# Substitutions at the interface of a minibinder and a DUF3806 protein

The target is a DUF3806 domain-containing protein from Betaproteobacteria. Its site combines an exposed strand, neighboring loops and helices bearing both charged and nonpolar side chains.

Target sequence: MASANAQDQKIFPLTPDDLALQVRQRAVVEKFLSSEDLRERYPSPAGKLGALRALLKGKVFSATQTYELQAMGIVLGDVFVQDMGFKWVIVQDSVGRDFALQYKDSSVFLFPLTMISKRVEQGEDVDVFDLYNGIAAEASAQLQTAGYAKP

Starting minibinder, 94 residues: MREEYRRAIEELDEILREHGLRIRDMTIIVIVVRSGGEGVEAARELFRELRRYPVDILIVIEVEDEEELEERIEELRERYPEIPDEAIELLARV

The predicted pose of the binder on its target:
């Protein structure tokens, strides 16, 4: 096994370039905070979900705008971080290098970038509160089975 | 070895498709493996290959023996009744 050419699944912290990319991705959503109410609530988990719901209801991004749809996935990922205590990590192996969320040292991984985009691309009218709550419930159930306290 | 896991996942997708499902539509995929070197390597390979699909949640569960494996499979059947049994058994037997 040559370490230079070996492709193992590895979990890494985000690099400065990764963080800079996420800032740009968040800006895609944040520039649409058009009302004082949205801006004041946005720092909270429910406020972020509300901002995403407004973009989806308004159909601001088409099914072909993959970058913008995945930027909404980054903000959705932030809700999991803030509300449940997941952390951003990089998963890297021979398949690719992706943003993911991991709960502490568990084997529970979330892939939020495609949560919204895959559904919009299939023509679904996404209810982002139901989407978040459903995924959170599944993740929480598996974490409890694995011996973690309810997040 | 890599092709074996890719083929198994493609077979899973075919089974799901027969029931109107797709791996890409799955909210959660749970990988259940036996403890030990072979189980850990299988989990790593499956985790890697499943990342080719836009799934929402991936989880690896290690079990100690066949009794615990069967117990975990039954829990998955109860929680996800919409998933065909042969799809659950294929994933659990890797």
């Amino acid at each position: 096994m040559a370490s230079a050419n070996a492709q193992d699944q590895k979990i890494f912290p985000l690099t400065p370039d990764d963080l800079a990319l996420q800032v740009r991705q968040r800006a895609v959503v944040e520039k649409f905070l058009s009302s004082e109410d949205l801006r004041e609530r946005y720092p909270s988990p429910a406020g972020k979900l509300g901002a995403l719901r407004a973009l989806l209801k308004g159909k601001v991004f088409s099914a072909t705008q993959t970058y913008e749809l995945q930027a909404m996935g980054i903000v959705l990922g932030d809700v999991f971080v803030q509300d449940m205590g997941f952390k951003w990590v990089i998963v890297q192996d021979s398949v690719g290098r992706d943003f993911a969320l991991q709960y502490k040292d568990s084997s529970v991984f979330l892939f939020p970038l495609t949560m919204i985009s895959k559904r919009v691309e299939q023509g679904e009218d996404v209810d982002v509160f139901d989407l978040y709550n459903g995924i959170a419930a599944e993740a929480s159930a598996q974490l409890q089975t694995a011996g973690y306290a309810k997040p | 070895m890599r092709e074996e896991y890719r083929r198994a996942i493609e077979e899973l997708d075919e089974i799901l498709r027969e029931h109107g499902l797709r791996i890409r539509d799955m909210t959660i995929i749970v990988i259940v493996v036996r403890s030990g070197g072979e189980g850990v390597e299988a989990a790593r390979e499956l985790f890697r290959e499943l990342r080719r699909y836009p799934v929402d949640i991936l989880i690896v569960i290690e079990v100690e023996d066949e009794e615990e494996l069967e117990e975990r499979i039954e829990e998955l059947r109860e929680r996800y009744p919409e998933i065909p049994d042969e799809a659950i058994e294929l994933l659990a037997r890797v």

Structures and binding effects alike are a model's predictions, plausible estimates rather than measurements.

The binder's second strand pairs with the target's backbone around target Phe109, while its second helix faces target Asp93 and Val95. Each candidate alters the incumbent, meaning the best design so far. Residues belong to the binder unless marked as the target's.

## 1. p.Val60Ile

In the p.Val60Ile variant, the binder's predicted hold on the target is stronger. Either residue at this second-strand position hydrogen-bonds through its backbone to target Ser107, and both are beta-branched, which suits a strand. Elsewhere, Arg48 gains a hydrogen bond to target Ser94 and Arg72 loses one to target Gln142. These contacts do not clearly explain the gain. Ile60 is carried forward.

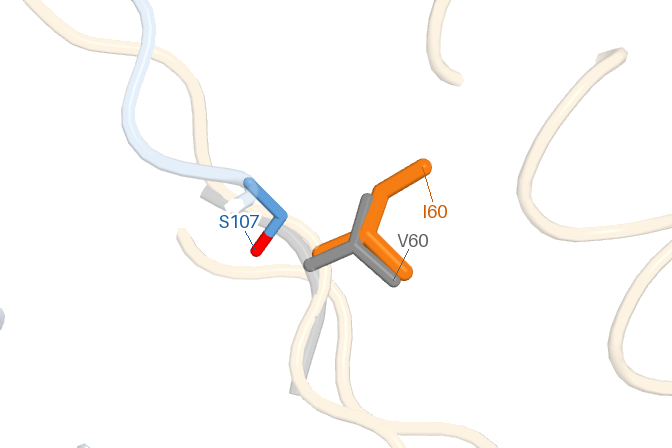
The p.Val60Ile substitution beside target Ser107, with the old side chain gray, the new one orange and target residues blue. The close-ups each come from a single predicted structure, whose polar contacts are dashed; the text follows the consensus of the predictions, so the two can differ.

## 2. p.Ile28Val and p.Ile59Val

Here is my read on p.Ile28Val with p.Ile59Val: probably a gain in predicted affinity. Both shortened strand residues still touch target Gln142, and Val59 retains contact with target Val108. Ile60 now pairs backbone to backbone with target Ser107, Tyr80 hydrogen-bonds to target Gln142, and Thr27 meets target Glu138, although Arg48 loses its new bond. Smaller side chains may let the strands settle closer. Both substitutions join the incumbent.

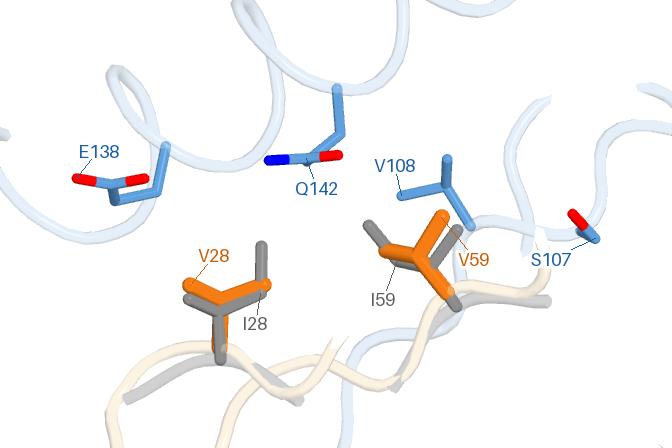
The p.Ile28Val and p.Ile59Val substitutions with target Ser107, Val108, Glu138 and Gln142.

## 3. p.Val28Thr and p.Arg51Tyr

In the model, p.Val28Thr with p.Arg51Tyr appears to compromise binding severely. From the second helix, Arg51 forms salt bridges with target Asp93 and Asp98 and hydrogen-bonds to the backbone of target Val91 and Gly96. Tyrosine keeps the nonpolar contacts but none of these polar links. Thr28 shifts from target Gln142 to target Glu138, and Arg24 and Met26 lose backbone bonds to target Lys118. Removing the positive charge is a likely cause, though it is not tested alone. The incumbent stands.

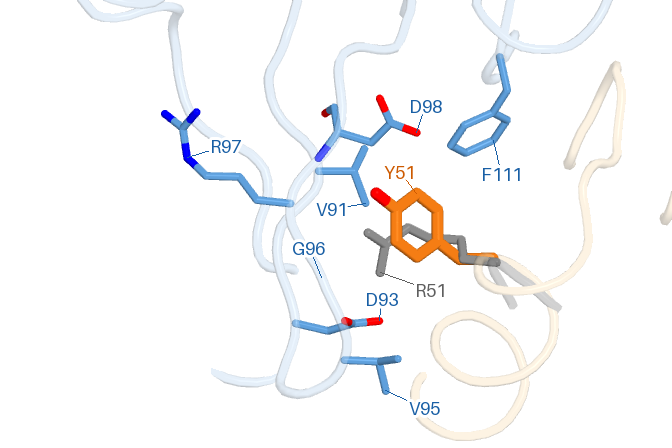
The p.Arg51Tyr substitution among target Val91, Asp93, Gly96, Asp98 and Phe111.

## 4. p.Ile57Val

After p.Ile57Val, the binder is expected to show roughly the incumbent's affinity. Ile57, on the second strand, nestles against target Leu110, Ile135, Glu138 and Ala139, whereas valine reaches only target Leu110. The extra reach apparently adds little. Ile57 stays.

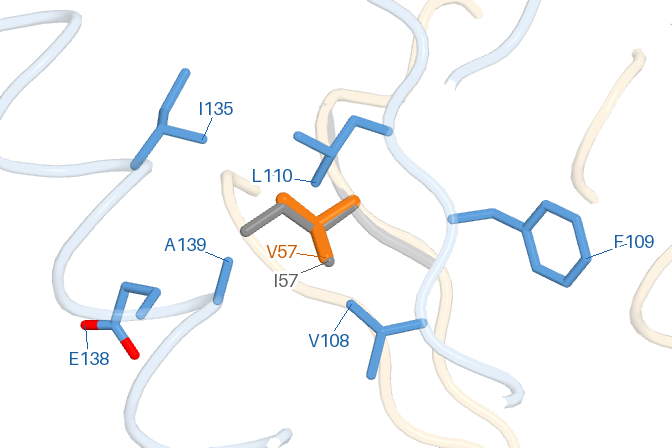
The p.Ile57Val substitution with target Leu110, Ile135, Glu138 and Ala139.

## 5. p.Thr27Arg and p.Ile57Trp

Together, p.Thr27Arg and p.Ile57Trp appear highly detrimental to modelled binding. Loop residue 27 moves from target Glu138 to target Ile135. Trp57 gives up target Ile135 and spreads to target Val108 and Gln142, while Val59 and Tyr80 lose their links to that glutamine and Ile60 loses its backbone pairing. The bulky ring may wedge its neighbors away. Neither substitution is kept.

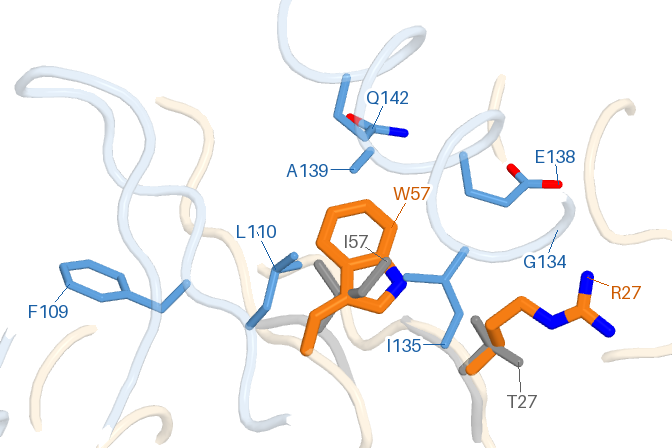
The p.Thr27Arg and p.Ile57Trp substitutions with target Leu110, Ile135, Glu138 and Gln142.

## 6. p.Met26Gln

It seems that p.Met26Gln, placed in the incumbent, is inconsequential for predicted binding. Met26, in a loop, hydrogen-bonds through its backbone to target Lys118, which Gln26 only grazes. Arg51 also loses its bond to the backbone of target Val91. These losses seem tolerable, but the incumbent remains.

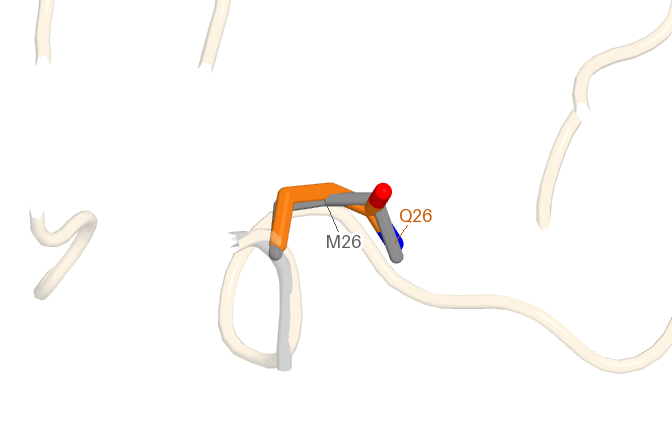
The p.Met26Gln substitution, with no target residue near enough to draw.

## 7. p.Met26Tyr and p.Ile57Arg

In the variant with p.Met26Tyr and p.Ile57Arg, the computed hold on the target is much weaker. Tyr26 makes no lasting contact. Arg57 forms a salt bridge with target Glu138 and bonds to its backbone, but Arg79 loses its own bridge to that glutamate. The new arginine may merely displace an existing partner while bringing charge into a largely nonpolar patch. Both substitutions are dropped.

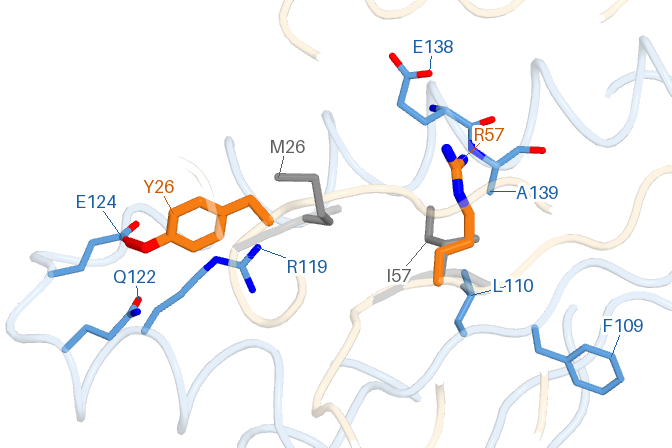
The p.Met26Tyr and p.Ile57Arg substitutions with target Leu110, Gln122, Glu138 and Ala139.

## 8. p.Thr27Trp and p.Glu45Leu

My read on p.Thr27Trp with p.Glu45Leu: probably a large loss in predicted affinity. Leu45 removes a negative charge from the second helix near target Asp8, which should ease repulsion. Trp27, however, leaves target Glu138 to lie against target Lys118 and Arg119, and residues 24 to 26 lose their hydrogen bonds to target Lys118 and Gln122. A displaced loop plausibly outweighs any relief. The incumbent is unchanged.

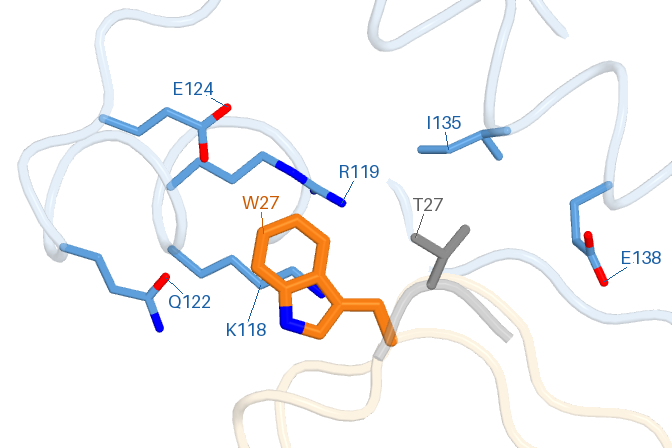
The p.Thr27Trp substitution with target Lys118, Arg119, Gln122 and Glu138.

## 9. p.Arg44Met and p.Phe47Leu

By prediction, p.Arg44Met with p.Phe47Leu appears to compromise binding greatly. On the second helix, Met44 rests against target Ala6 and Lys10, where arginine only brushed the target's N-terminal segment. Leu47 loses phenylalanine's contacts with target Gln9 and Phe109, and Arg51 parts from target Phe111. Leucine may be too small to replace the ring. Neither change is retained.

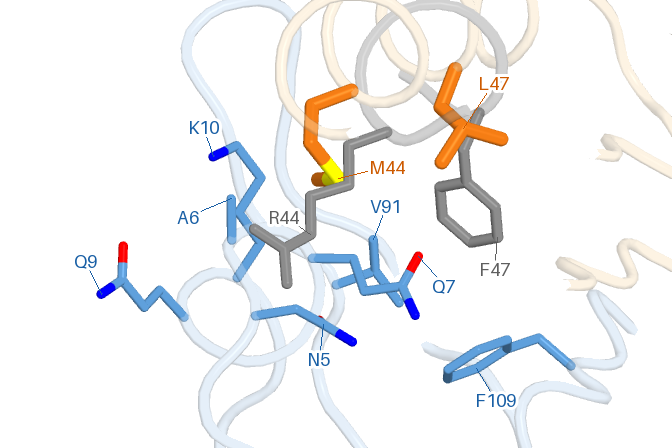
The p.Arg44Met and p.Phe47Leu substitutions with target Ala6, Gln9, Lys10 and Phe109.

## 10. p.Val30Tyr and p.Leu58Phe

After p.Val30Tyr and p.Leu58Phe, the binder is expected to lose affinity relative to the incumbent. Tyr30, on the first strand, adds hydrogen bonds to target Glu138 and Gln142. Phe58 preserves leucine's backbone pairing with target Phe109 and contact with target Phe111. Yet Ile57 leaves target Ala139 and Ile60 loses a hydrogen bond to target Ser107, suggesting that added bulk nudges the second strand. The candidate is set aside.

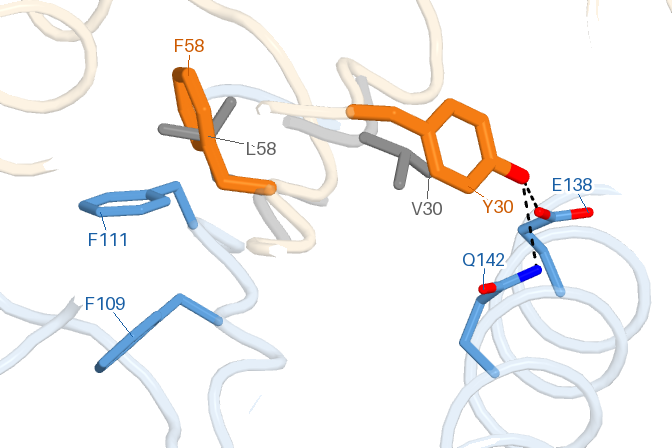
The p.Val30Tyr and p.Leu58Phe substitutions with target Phe109, Phe111, Glu138 and Gln142.

## 11. p.Phe47His

The p.Phe47His substitution appears detrimental to predicted binding. Histidine gains a hydrogen bond to target Gln9 but loses contact with target Phe109, and Ile60's backbone pairing lapses. This isolated change suggests that a large nonpolar ring is worth more here than a polar bond. Phe47 stays.

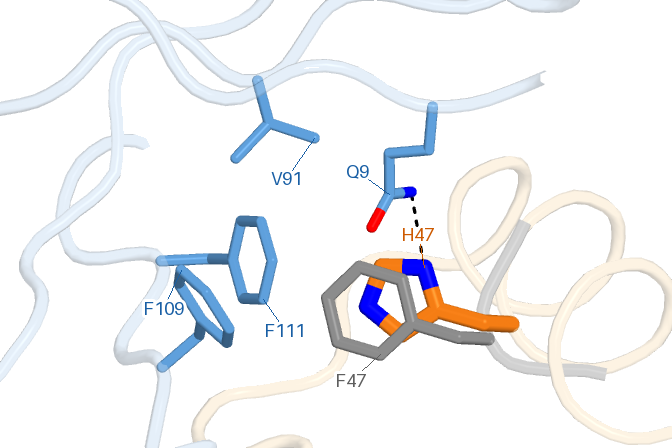
The p.Phe47His substitution with target Gln9, Val91, Phe109 and Phe111.

## 12. p.Arg48His and p.Leu58Phe

It seems that p.Arg48His and p.Leu58Phe together are strongly unfavorable to modelled binding. On the second helix, His48 trades arginine's salt bridge with target Asp8 for a hydrogen bond to target Asp93. Phe58 again keeps leucine's contacts, while Arg51 loses its bond to target Val91. Mostly neutral histidine may suit this acidic region poorly, though Phe58 could share responsibility. The incumbent holds.

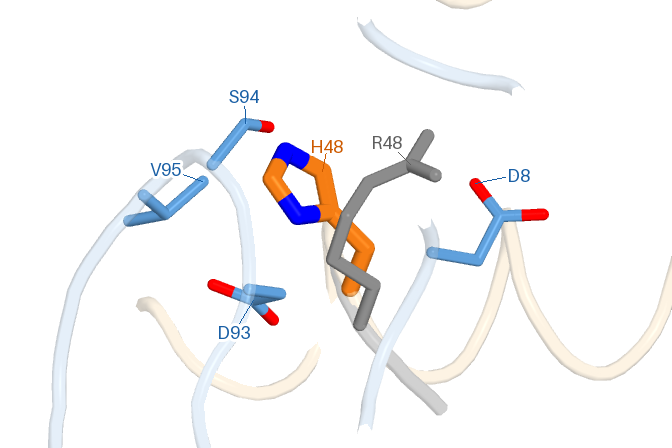
The p.Arg48His substitution with target Asp8, Asp93, Ser94 and Val95.

## 13. p.Leu16Phe and p.Leu58Ile

With p.Leu16Phe and p.Leu58Ile, the binder's predicted hold is stronger. Position 16, in the first helix, has no stable target contact before or after. Ile58 keeps leucine's interactions, Phe47 gains contact with target Val91, and Val28 reaches target Glu138, although Ile60 loses a bond to target Ser107. Beta-branching may steady the strand, or Phe16 may improve internal packing. Both enter the incumbent.

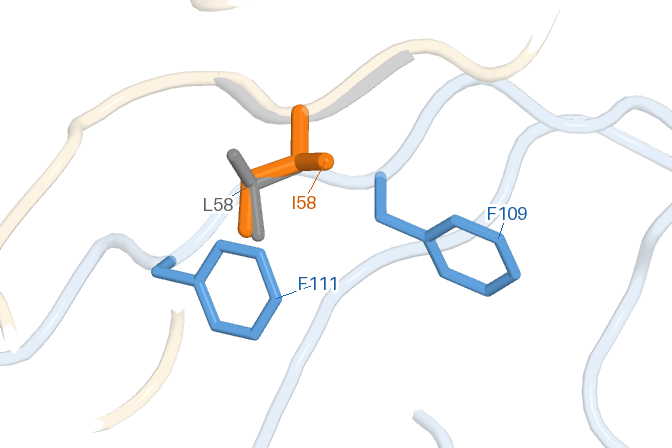
The p.Leu58Ile substitution with target Phe109 and Phe111.

## 14. p.Met26Phe and p.Arg48His

I read p.Met26Phe with p.Arg48His as a probable large loss in computed affinity. Phe26 loses the backbone bond to target Lys118. His48 bonds to target Asp93 but no longer touches target Val95. Histidine's recurrence in a poor candidate casts suspicion on it without isolating its effect. Neither is adopted.

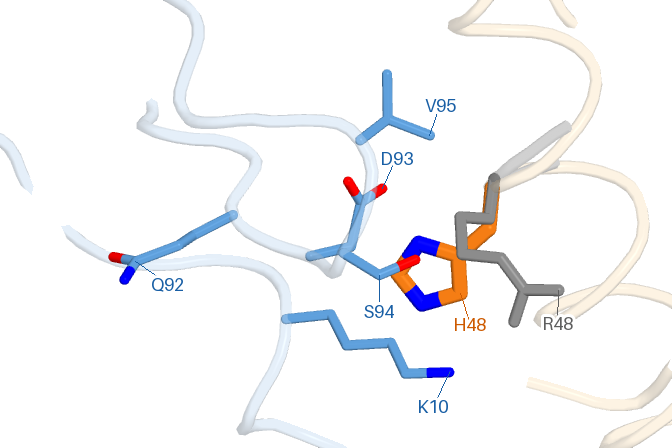
The p.Arg48His substitution with target Asp93, Ser94 and Val95.

## 15. p.Met26Gln and p.Arg72Lys

In the model, p.Met26Gln with p.Arg72Lys appears to boost binding. This time Gln26 keeps the backbone bond to target Lys118, and Lys72, in the third helix, skims target Thr145 as arginine did. The contacts do not explain the gain. Gln26 was neutral earlier, so Lys72 or the changed background may matter. Both are kept.

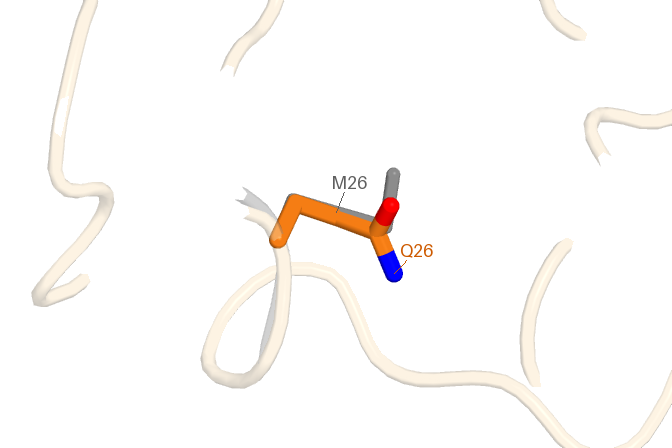
The p.Met26Gln substitution, with no target residue close enough to appear.

## What the target wants from a binder

Candidate 15 is the best design overall, predicted to bind far better than the start through a confidently modelled interface. It carries p.Leu16Phe, p.Met26Gln, p.Ile28Val, p.Leu58Ile, p.Ile59Val, p.Val60Ile and p.Arg72Lys.

Final sequence: MREEYRRAIEELDEIFREHGLRIRDQTVIVIVVRSGGEGVEAARELFRELRRYPVDIIVIIEVEDEEELEEKIEELRERYPEIPDEAIELLARV

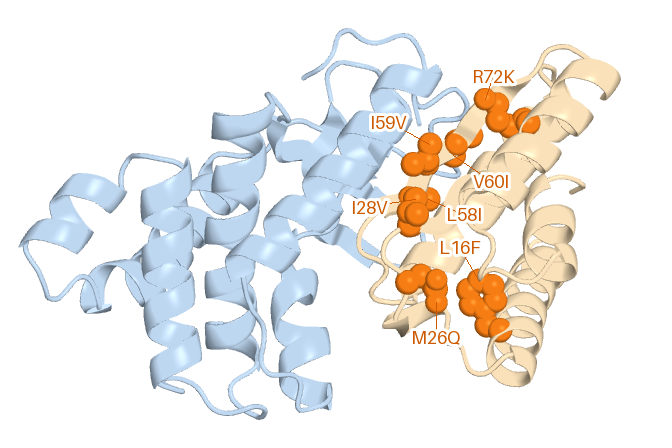
The final complex, with the target pale blue, the binder pale orange and side chains that differ from the start as orange spheres.

The predictions favor compact, beta-branched nonpolar residues at positions 57 to 60, paired along target Ser107 to Phe111, with valine nearby at 28. They favor phenylalanine at 47, against target Phe109, and arginines at 48 and 51, around target Asp93. Asp56, never varied, bridges to target Lys118 and Arg119, while Arg79 and Tyr80 engage target Glu138. The loop at 24 to 27 fares best with its hydrogen bonds intact, a flexible side chain at 26 and a small one at 27.

The predictions disfavor aromatic bulk at 26, 27, 30, 57 and 58, charge at 57, and loss of Phe47, Arg48 or Arg51, though most of this evidence comes from paired substitutions. Above all, they favor preserving the strand pairing and existing polar network over adding contacts that disturb them.